# Fitting a nanobody to a DUF1127 protein

A histidine, able both to pack and to form hydrogen bonds, supplies the only aromatic ring in the largely helical site explored here. The target is a DUF1127 domain-containing protein from Roseobacteraceae, and the binder is a nanobody with the variable loops CDR1, CDR2 and CDR3.

Target sequence: MAHALSNTSIGFGPNSSVSKLVTAFKTARARRAIFAQTYSELASLNDRELADIGVARSNIRAIAKKHAESAL

Starting nanobody: QVQLQESGGGLVQAGGSLRLSCAASGNIDSIKTMGWYRQAPGKERELVAGITSSGRTNYADSVKGRFTISRDNAKNTVYLQMNSLKPEDTAVYYCAVGLLLGSSRPSGLFYWGQGTQVTVSS

Predicted starting complex, target first:
């Protein structure tokens, strides 16, 4: 008698534990990419340009982190 | 999240004036620069004017001297006063907000309005 293979789709449906792990990993990677891009753009500004947008150079990392957290 | 409410578009005769408004609400702490883009039929979206939180302004060459951007930081609202309108100014105008505004789109995390039509008849 063949066993039912109902568990072969476990972890591959839209709300499965594996799907949730893959989504969380993709979300973390996307957030990291946004952080890196935002950090690079702010770091490339001179002191006058940073002042124009109200950002201290010492705060660039924190702002990029907050921006990345808000994006996703 | 940020919500944008645009107003002020419409139909106007050449030489006339319009004033666009865009109010931002929600999680506005990340908004440093506000402005306006426009897109005419068959053309790419272009930056029209931007204004930083310190009030420094930037304009496209085609609108300098005719358009004035301003913002009210207490209301988180940006305005575009458009004077001496020409048929070439006919486009959908989009409010944009974010960290920085580039020539075709804002940099980093940014938000667009739904757009408001400006039509200038000859």
């Amino acid at each position: 008698m063949a066993h039912a293979l109902s568990n072969t789709s476990i972890g591959f449906g839209p709300n499965s534990s594996v799907s949730k792990l893959v989504t969380a990993f993709k979300t973390a990677r996307a957030r990291r990419a946004i952080f890196a891009q935002t950090y690079s753009e702010l770091a490339s500004l001179n002191d006058r340009e940073l002042a124009d947008i109200g950002v201290a150079r010492s705060n660039i990392r924190a702002i990029a982190k907050k921006h990345a957290e808000s994006a996703l | 999240q940020v919500q944008l409410q645009e107003s002020g578009g419409g139909l106007v005769q050449a030489g006339g004036s319009l004033r666009l408004s865009c109010a931002a609400s929600g999680n506005i702490d990340s908004i440093k620069t506000m402005g306006w883009y426009r897109q005419a039929p068959g053309k790419e979206r272009e930056l029209v004017a931007g204004i930083t939180s310190s009030g420094r302004t930037n304009y496209a060459d085609s609108v300098k001297g005719r358009f004035t951007i301003s913002r009210d930081n207490a209301k988180n609202t940006v305005y575009l006063q458009m004077n001496s309108l020409k048929p070439e100014d006919t486009a959908v105008y989009y409010c944009a907000v974010g960290l920085l505004l580039g020539s075709s789109r804002p940099s980093g995390l940014f938000y667009w309005g739904q757009g408001t039509q400006v039509t200038v008849s000859s």

All structures and outcomes here are computed: a model's assessment of the interface, not an experiment, ranks each design. Numbering is sequential along each chain, with no antibody scheme. The starting nanobody has no reliable placement on the target.

## Trial 1

Problem: What do S54P in CDR2 and G108N in CDR3 do to the starting design?

Solution: The pair is predicted to be neutral. Both mutations should reduce backbone freedom, but the nanobody is not reliably placed before or after, so there are no contacts to compare. The starting design stays.

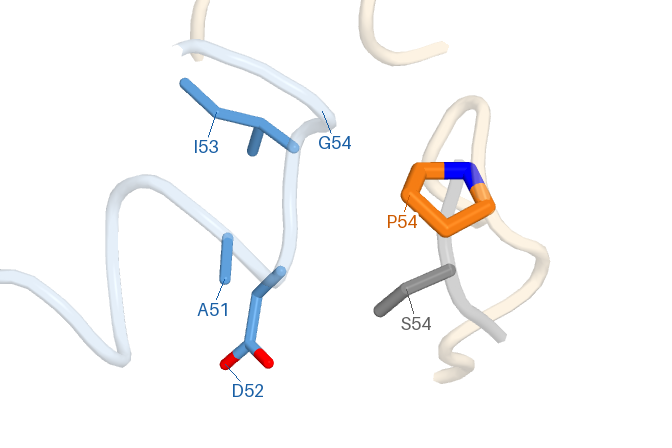
S54P near target Ala51, Asp52, Ile53 and Gly54, with the old side chain in gray, the new one in orange and target residues in blue. Only one of the repeated predictions is pictured each time, with dashes for its possible hydrogen bonds; only those that persist from model to model count as bonds in the text.

## Trial 2

Problem: How does the design fare with K32S in CDR1 and S53R in CDR2?

Solution: It ranks about the same. Moving a positive charge from one loop to another leaves the placement uncertain, and neither mutation is kept.

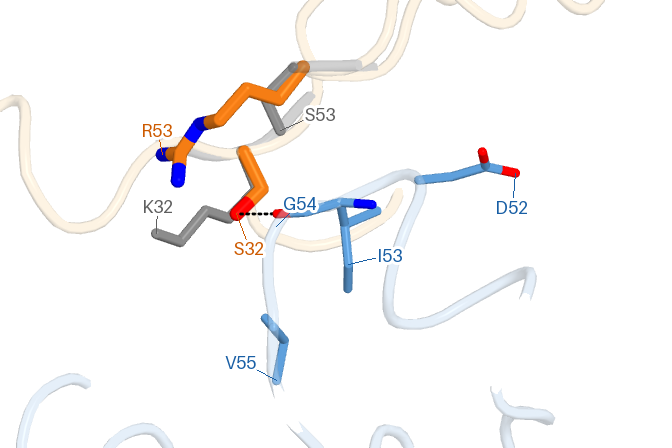
S53R and K32S beside target Asp52, Ile53, Gly54 and Val55.

## Trial 3

Problem: What follows from N27E in CDR1 and G108P in CDR3?

Solution: The variant ranks higher and becomes the best design so far. A defined complex appears, in which binder Pro108 rests against target Ile34 and Gln37 and forms a backbone hydrogen bond to target His67. Binder Glu27 only grazes target Ser70. Proline may help by stiffening the loop and offering a nonpolar ring to the isoleucine, though the mutations are not tested separately.

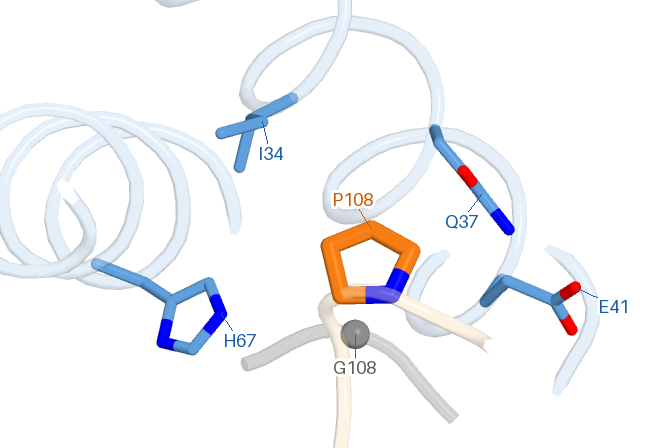
G108P with target Ile34, Gln37, Glu41 and His67.

## Trial 4

Problem: What is the effect of S54R in CDR2 with L99P and L101P in CDR3?

Solution: The set is computed to be favorable, and all three are carried forward. Binder Leu99 lay against target Ile63 and His67, whereas Pro99 meets Thr38 and His67. Binder Leu101 had no stable contact, but Pro101 covers target Leu45 and Ile53, taking over from binder Leu100. Compact rings may suit these surfaces while holding CDR3 in shape.

Binder Arg54 keeps the backbone-to-backbone hydrogen bond with target Asp52 and adds packing against Gly54, but gives up the serine's other hydrogen bonds to Asp52. Binder Ser53 also loses its bond to that residue. Elsewhere, binder Gln1 and Glu27 engage target Ser70, and binder Asp29 forms a salt bridge with target Lys66. No single mutation can be credited.

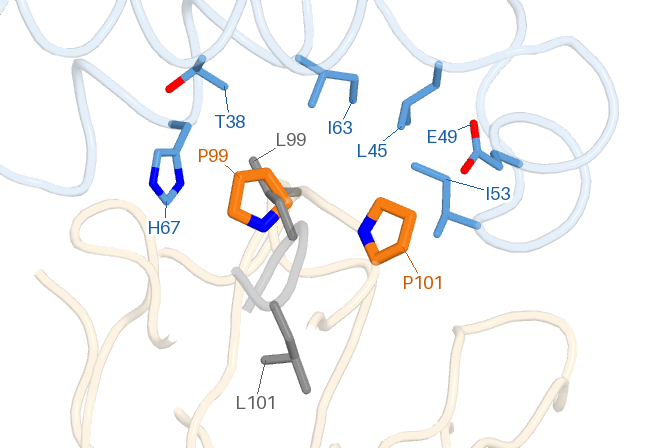
L99P and L101P among target Thr38, Leu45, Ile53, Ile63 and His67.

## Trial 5

Problem: How do T52I in CDR2 and P101Y in CDR3 affect the design?

Solution: They are predicted to be strongly deleterious and are dropped. Binder Thr52 had hydrogen-bonded to the backbone of target Asp52, while binder Pro101 sat against target Leu45 and Ile53. The variant has no dependable placement. Isoleucine lacks threonine's hydroxyl and tyrosine is much larger than proline, so either could be responsible.

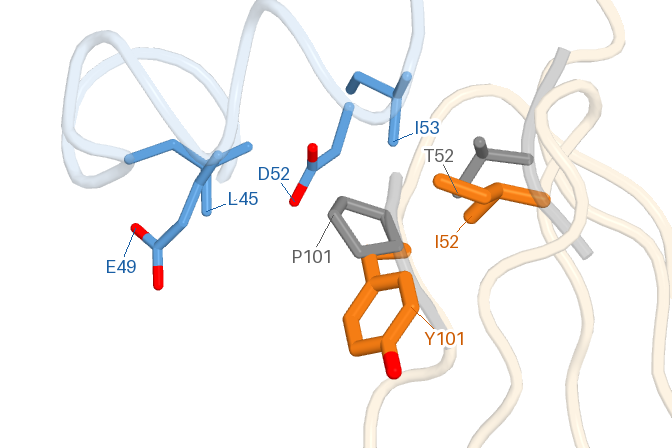
T52I and P101Y near target Leu45, Glu49, Asp52 and Ile53.

## Trial 6

Problem: What happens when CDR2 takes S53D and R54I?

Solution: The variant ranks far lower and is set aside. Binder Ser53 and Arg54 had hydrogen-bonded to the target backbone at Ile53 and Asp52, respectively, and now no clear complex emerges. A new carboxylate near target Asp52 may be repelled, although the isoleucine could also contribute.

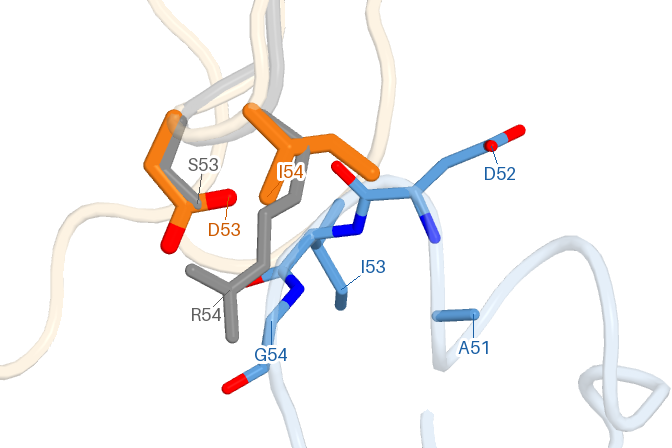
R54I and S53D, laid onto the earlier design's pose, beside target Ala51, Asp52, Ile53 and Gly54.

## Trial 7

Problem: What comes of T33S in CDR1 and Y111H in CDR3?

Solution: This is a better predicted binder and the new best design so far. Binder residue 33 only brushes target Ile53 in either form. Binder His111 keeps tyrosine's hydrogen bond to target Ser70 and its packing against Ser70 and Ala71, but loses the bonds to their backbones and the contact with His67. The salt bridge from binder Asp29 to target Lys66 also goes, as does a hydrogen bond from binder Ser30 to target His67. These losses do not explain the improvement.

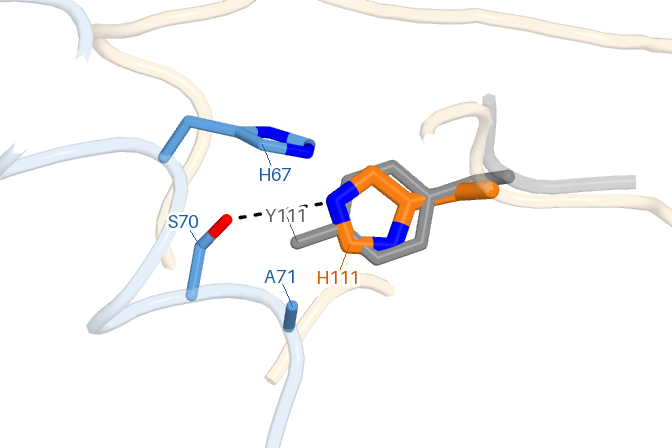
Y111H next to target His67, Ser70 and Ala71.

## Trial 8

Problem: How does the design respond to K32N in CDR1 and R54N in CDR2?

Solution: The pair is computed to be unfavorable and is not kept. Binder Lys32 lay along target Ile53, Val55 and Ile63, which Asn32 hardly reaches. Lysine's long hydrocarbon stem plausibly suits this nonpolar patch better than a short amide. Binder Asn54 gains a hydrogen bond to the backbone of target Ala51, but loses the backbone bond with Asp52 and the contact with Gly54.

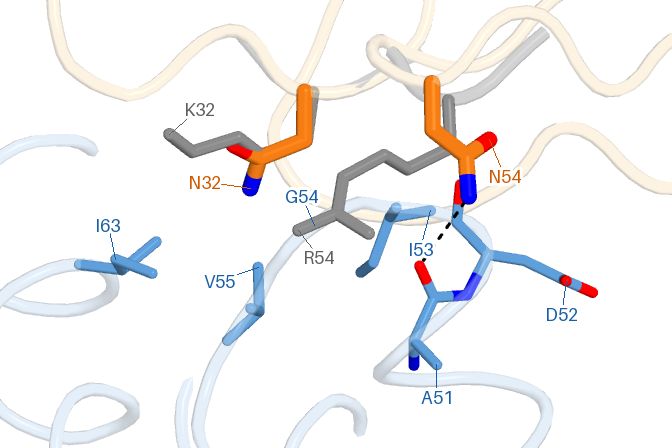
R54N and K32N with target Ala51, Asp52, Ile53, Val55 and Ile63.

## Trial 9

Problem: What if K32N is paired with T52K in CDR2?

Solution: The variant ranks lower, leaving the best design so far unchanged. Binder Asn32 contacts target Ile53 but no longer Val55 or Ile63. Binder Lys52 still leans on target Asp52 and Ile53, without threonine's hydrogen bond. This again suggests that reach matters at binder position 32, though K32N is never tested alone.

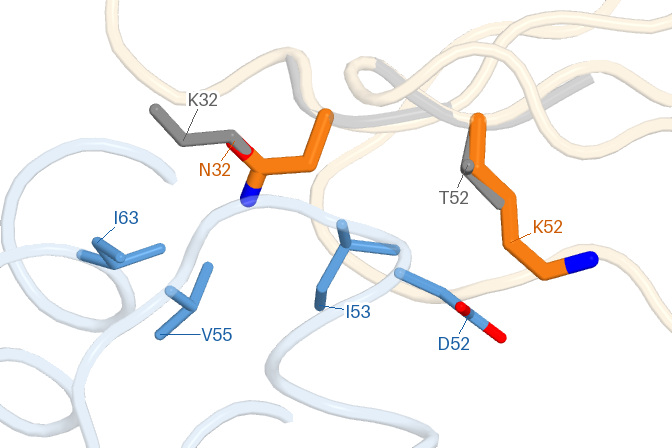
K32N and T52K near target Asp52, Ile53, Val55 and Ile63.

## Trial 10

Problem: What do S53A in CDR2 and L109D in CDR3 bring?

Solution: They give a far poorer predicted binder, which is discarded. Binder Leu109 had rested against target Gln37, its backbone bonded to target His67, and the variant cannot be placed with confidence. Aspartate puts a charge where a nonpolar side chain packed, and alanine removes the hydroxyl that bonded to the backbone of target Ile53. Either may be costly.

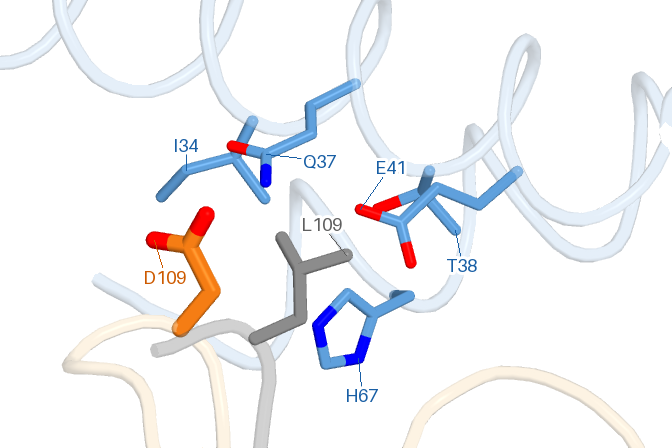
L109D, laid onto the earlier design's pose, with target Ile34, Gln37, Thr38, Glu41 and His67.

## Trial 11

Problem: How do S33K, S53N and L109R, one in each CDR, act together?

Solution: The combination is predicted to be strongly deleterious and is dropped. Locally it looks attractive. Binder Lys33 packs against target Ile53, and binder Asn53 retains the bond to that residue's backbone. Binder Arg109 keeps leucine's contacts, adding target Ile34 and a hydrogen bond to Gln37. However, binder Arg54 loses its backbone bond with target Asp52. That loss or the added positive charge may matter, but the contacts do not readily explain so large a fall.

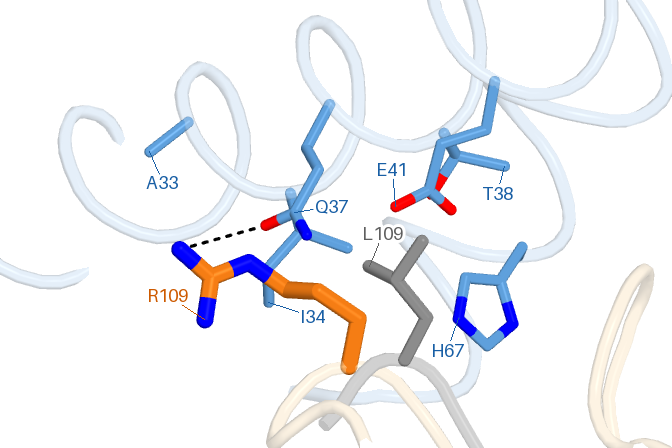
L109R among target Ile34, Gln37, Thr38, Glu41 and His67.

## Trial 12

Problem: What results from T52K in CDR2 with P99T in CDR3?

Solution: The design ranks far lower and is not retained. Binder Thr52 had bonded to target Asp52, and binder Pro99 had nestled against target Thr38 and His67. Now no definite arrangement is found. Since a complex persists with T52K in trial 9, suspicion falls on losing the proline, alone or in combination.

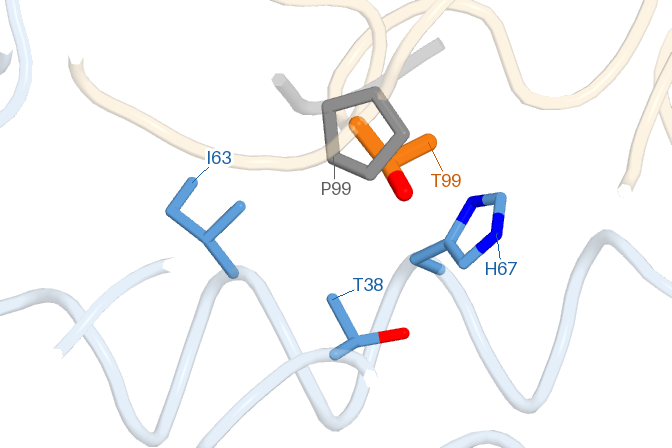
P99T, laid onto the earlier design's pose, beside target Thr38, Ile63 and His67.

## Trial 13

Problem: What happens when CDR3 carries P99I and L109T?

Solution: These mutations are computed to be highly unfavorable, and neither is kept. Binder Pro99 and Leu109 both contacted target His67, and without them the placement becomes uncertain. Isoleucine and threonine branch close to the backbone, which might alter the loop's shape around that histidine.

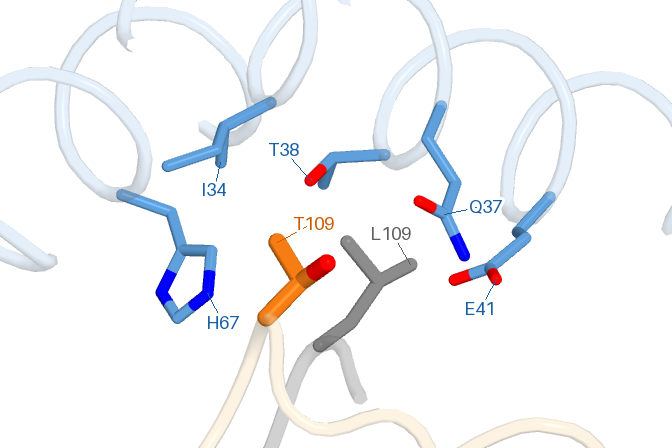
L109T near target Ile34, Gln37, Thr38, Glu41 and His67.

## Trial 14

Problem: How does the design fare with S30Y in CDR1 and L100A in CDR3?

Solution: It is a much poorer predicted binder, so the best design so far stands. Binder Ser30 sat against target Lys66 and His67, and binder Leu100 against target Glu41 and Leu42. No reliable complex remains. Tyrosine may crowd the first spot, or alanine may leave the second underfilled.

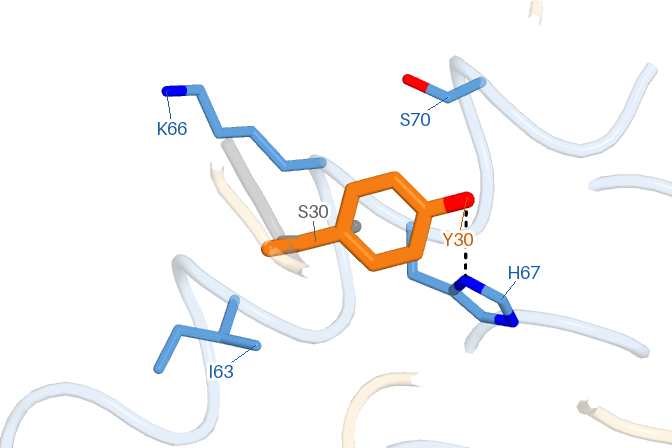
S30Y beside target Ile63, Lys66, His67 and Ser70.

## Trial 15

Problem: What is the effect of P101M and L109H in CDR3?

Solution: The variant ranks far lower and is set aside. Binder Met101 has no lasting contact where proline covered target Leu45 and Ile53, although binder Leu100 picks up Leu45. Binder Lys32 also loses target Ile63. Binder His109 gains target Ile34 and a hydrogen bond to Gln37, as arginine does in trial 11. The lost proline packing plausibly outweighs these additions.

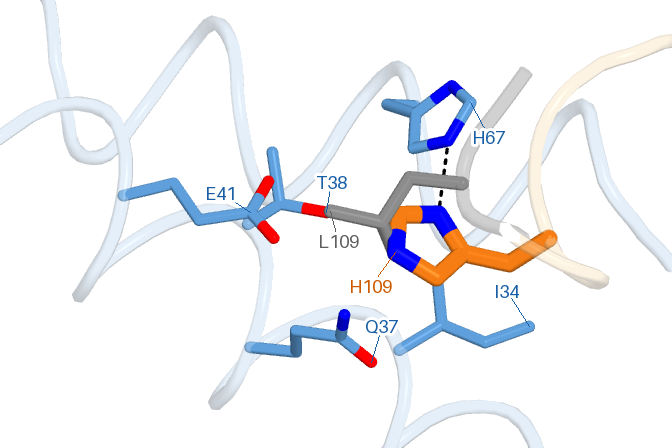
L109H with target Ile34, Gln37, Thr38, Glu41 and His67.

## Trial 16

Problem: What follows from T52M in CDR2 and P99L in CDR3?

Solution: The pair is predicted to be strongly deleterious and is dropped. The nanobody's position on the target is no longer clear. Methionine cannot replace threonine's hydroxyl bond to target Asp52, and leucine removes the ring that met target Thr38 and His67. Binder Leu99 does support a complex in trial 3, so any penalty from it probably depends on its surroundings.

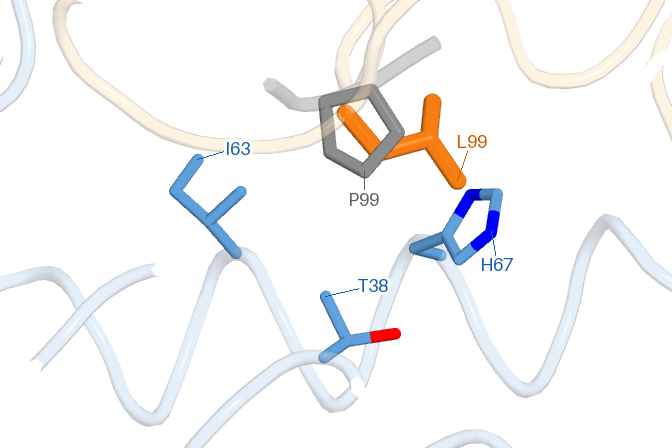
P99L, laid onto the earlier design's pose, near target Thr38, Ile63 and His67.

## Trial 17

Problem: What do S53Q in CDR2 and L100F in CDR3 do?

Solution: Together they are predicted to be beneficial, and both are carried forward. Binder Gln53 packs against target Ile53 in place of serine's hydrogen bond to its backbone. Binder Phe100 keeps target Glu41 but not Leu42, while binder Leu109 gains a nonpolar partner in target Ile34. The larger side chains may improve the overall fit, but their separate effects are unknown.

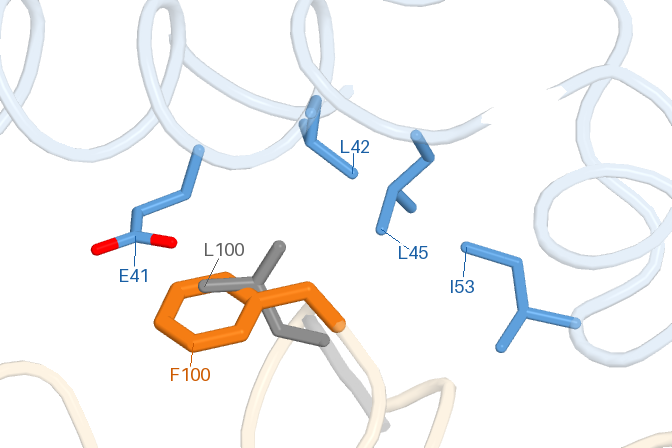
L100F among target Glu41, Leu42, Leu45 and Ile53.

## Trial 18

Problem: How does T52K in CDR2 combine with P99T and L109N in CDR3?

Solution: The set is computed to be highly unfavorable and is not kept. As in trial 12, which shares T52K and P99T, no trustworthy placement emerges. Asparagine seems a poor substitute for leucine against target Ile34, but the other mutations could account for the result.

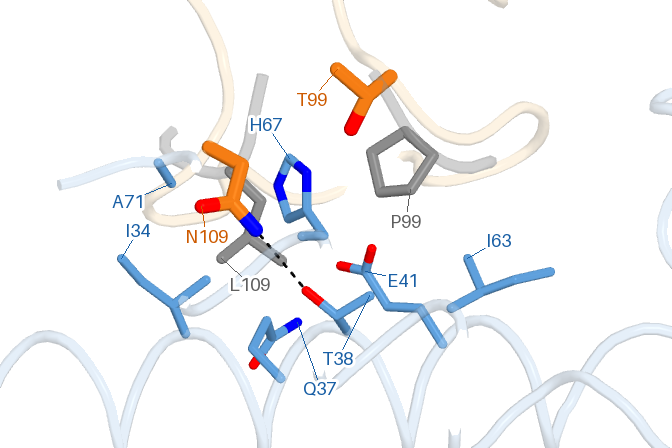
L109N and P99T with target Ile34, Gln37, Thr38, Ile63 and His67.

## Trial 19

Problem: What comes of P99A and L109G in CDR3?

Solution: The variant ranks far lower and is discarded. The mutations strip side-chain surface that met target Ile34, Gln37, Thr38 and His67, and no well-defined complex is found. Both also free the backbone, so lost packing and a looser loop are each plausible causes.

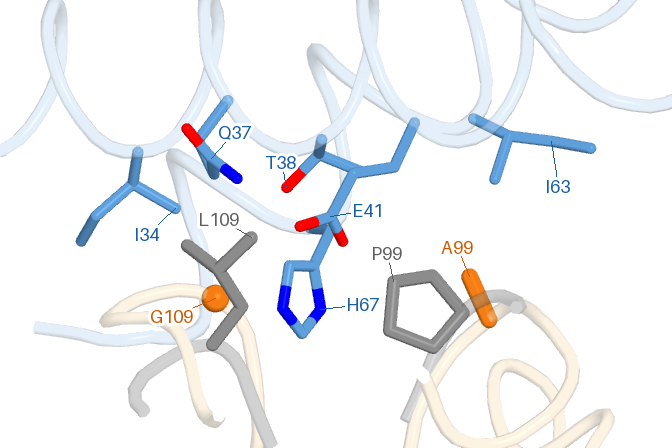
L109G and P99A beside target Ile34, Gln37, Thr38, Ile63 and His67.

## What this target wants from a binder

The overall best design comes from trial 17 and ranks far higher than the start, with a confidently predicted interface. It carries N27E, T33S, S53Q, S54R, L99P, L100F, L101P, G108P and Y111H.

Final nanobody: QVQLQESGGGLVQAGGSLRLSCAASGEIDSIKSMGWYRQAPGKERELVAGITQRGRTNYADSVKGRFTISRDNAKNTVYLQMNSLKPEDTAVYYCAVGPFPGSSRPSPLFHWGQGTQVTVSS

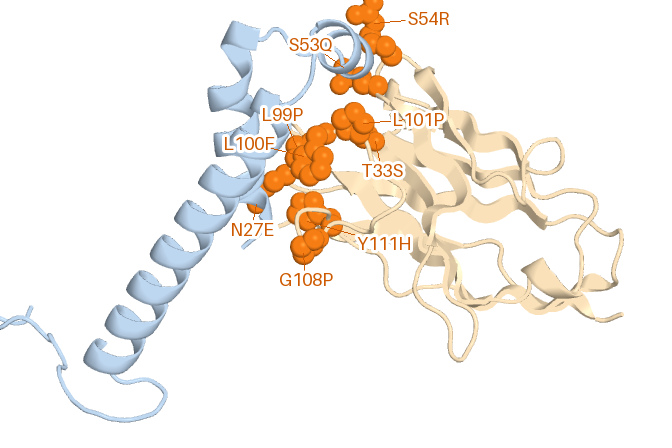
The whole final complex, with the target in pale blue, the binder in pale orange and side chains that differ from the start as orange spheres.

Because the mutations come in groups, preferences at single positions are inferences. The predictions favor a proline-rich, largely nonpolar CDR3. Binder Pro99 meets target Thr38 and His67, and binder Pro101 covers target Leu45 and Ile53, with a bulky Phe100 between the prolines. Binder Leu109 packs against target Ile34 and Gln37 while its backbone bonds to His67, and binder His111 offers a hydrogen-bonding ring to target Ser70.

Around target Asp52 and Ile53, the predictions favor a binder with a small hydroxyl side chain at 52, glutamine packing at 53 and a backbone hydrogen bond from 54. Binder Arg56, never varied, adds a salt bridge to target Asp52. In CDR1, a long side chain at 32 reaches target Ile53 and Val55, and a small one at 30 fits beside target Lys66 and His67.

The predictions disfavor every combination tried that replaces binder Thr52, Pro99, Pro101 or Leu109, even when a new hydrogen bond appears. They also argue against a short amide at binder position 32 and aspartate at 53 or 109.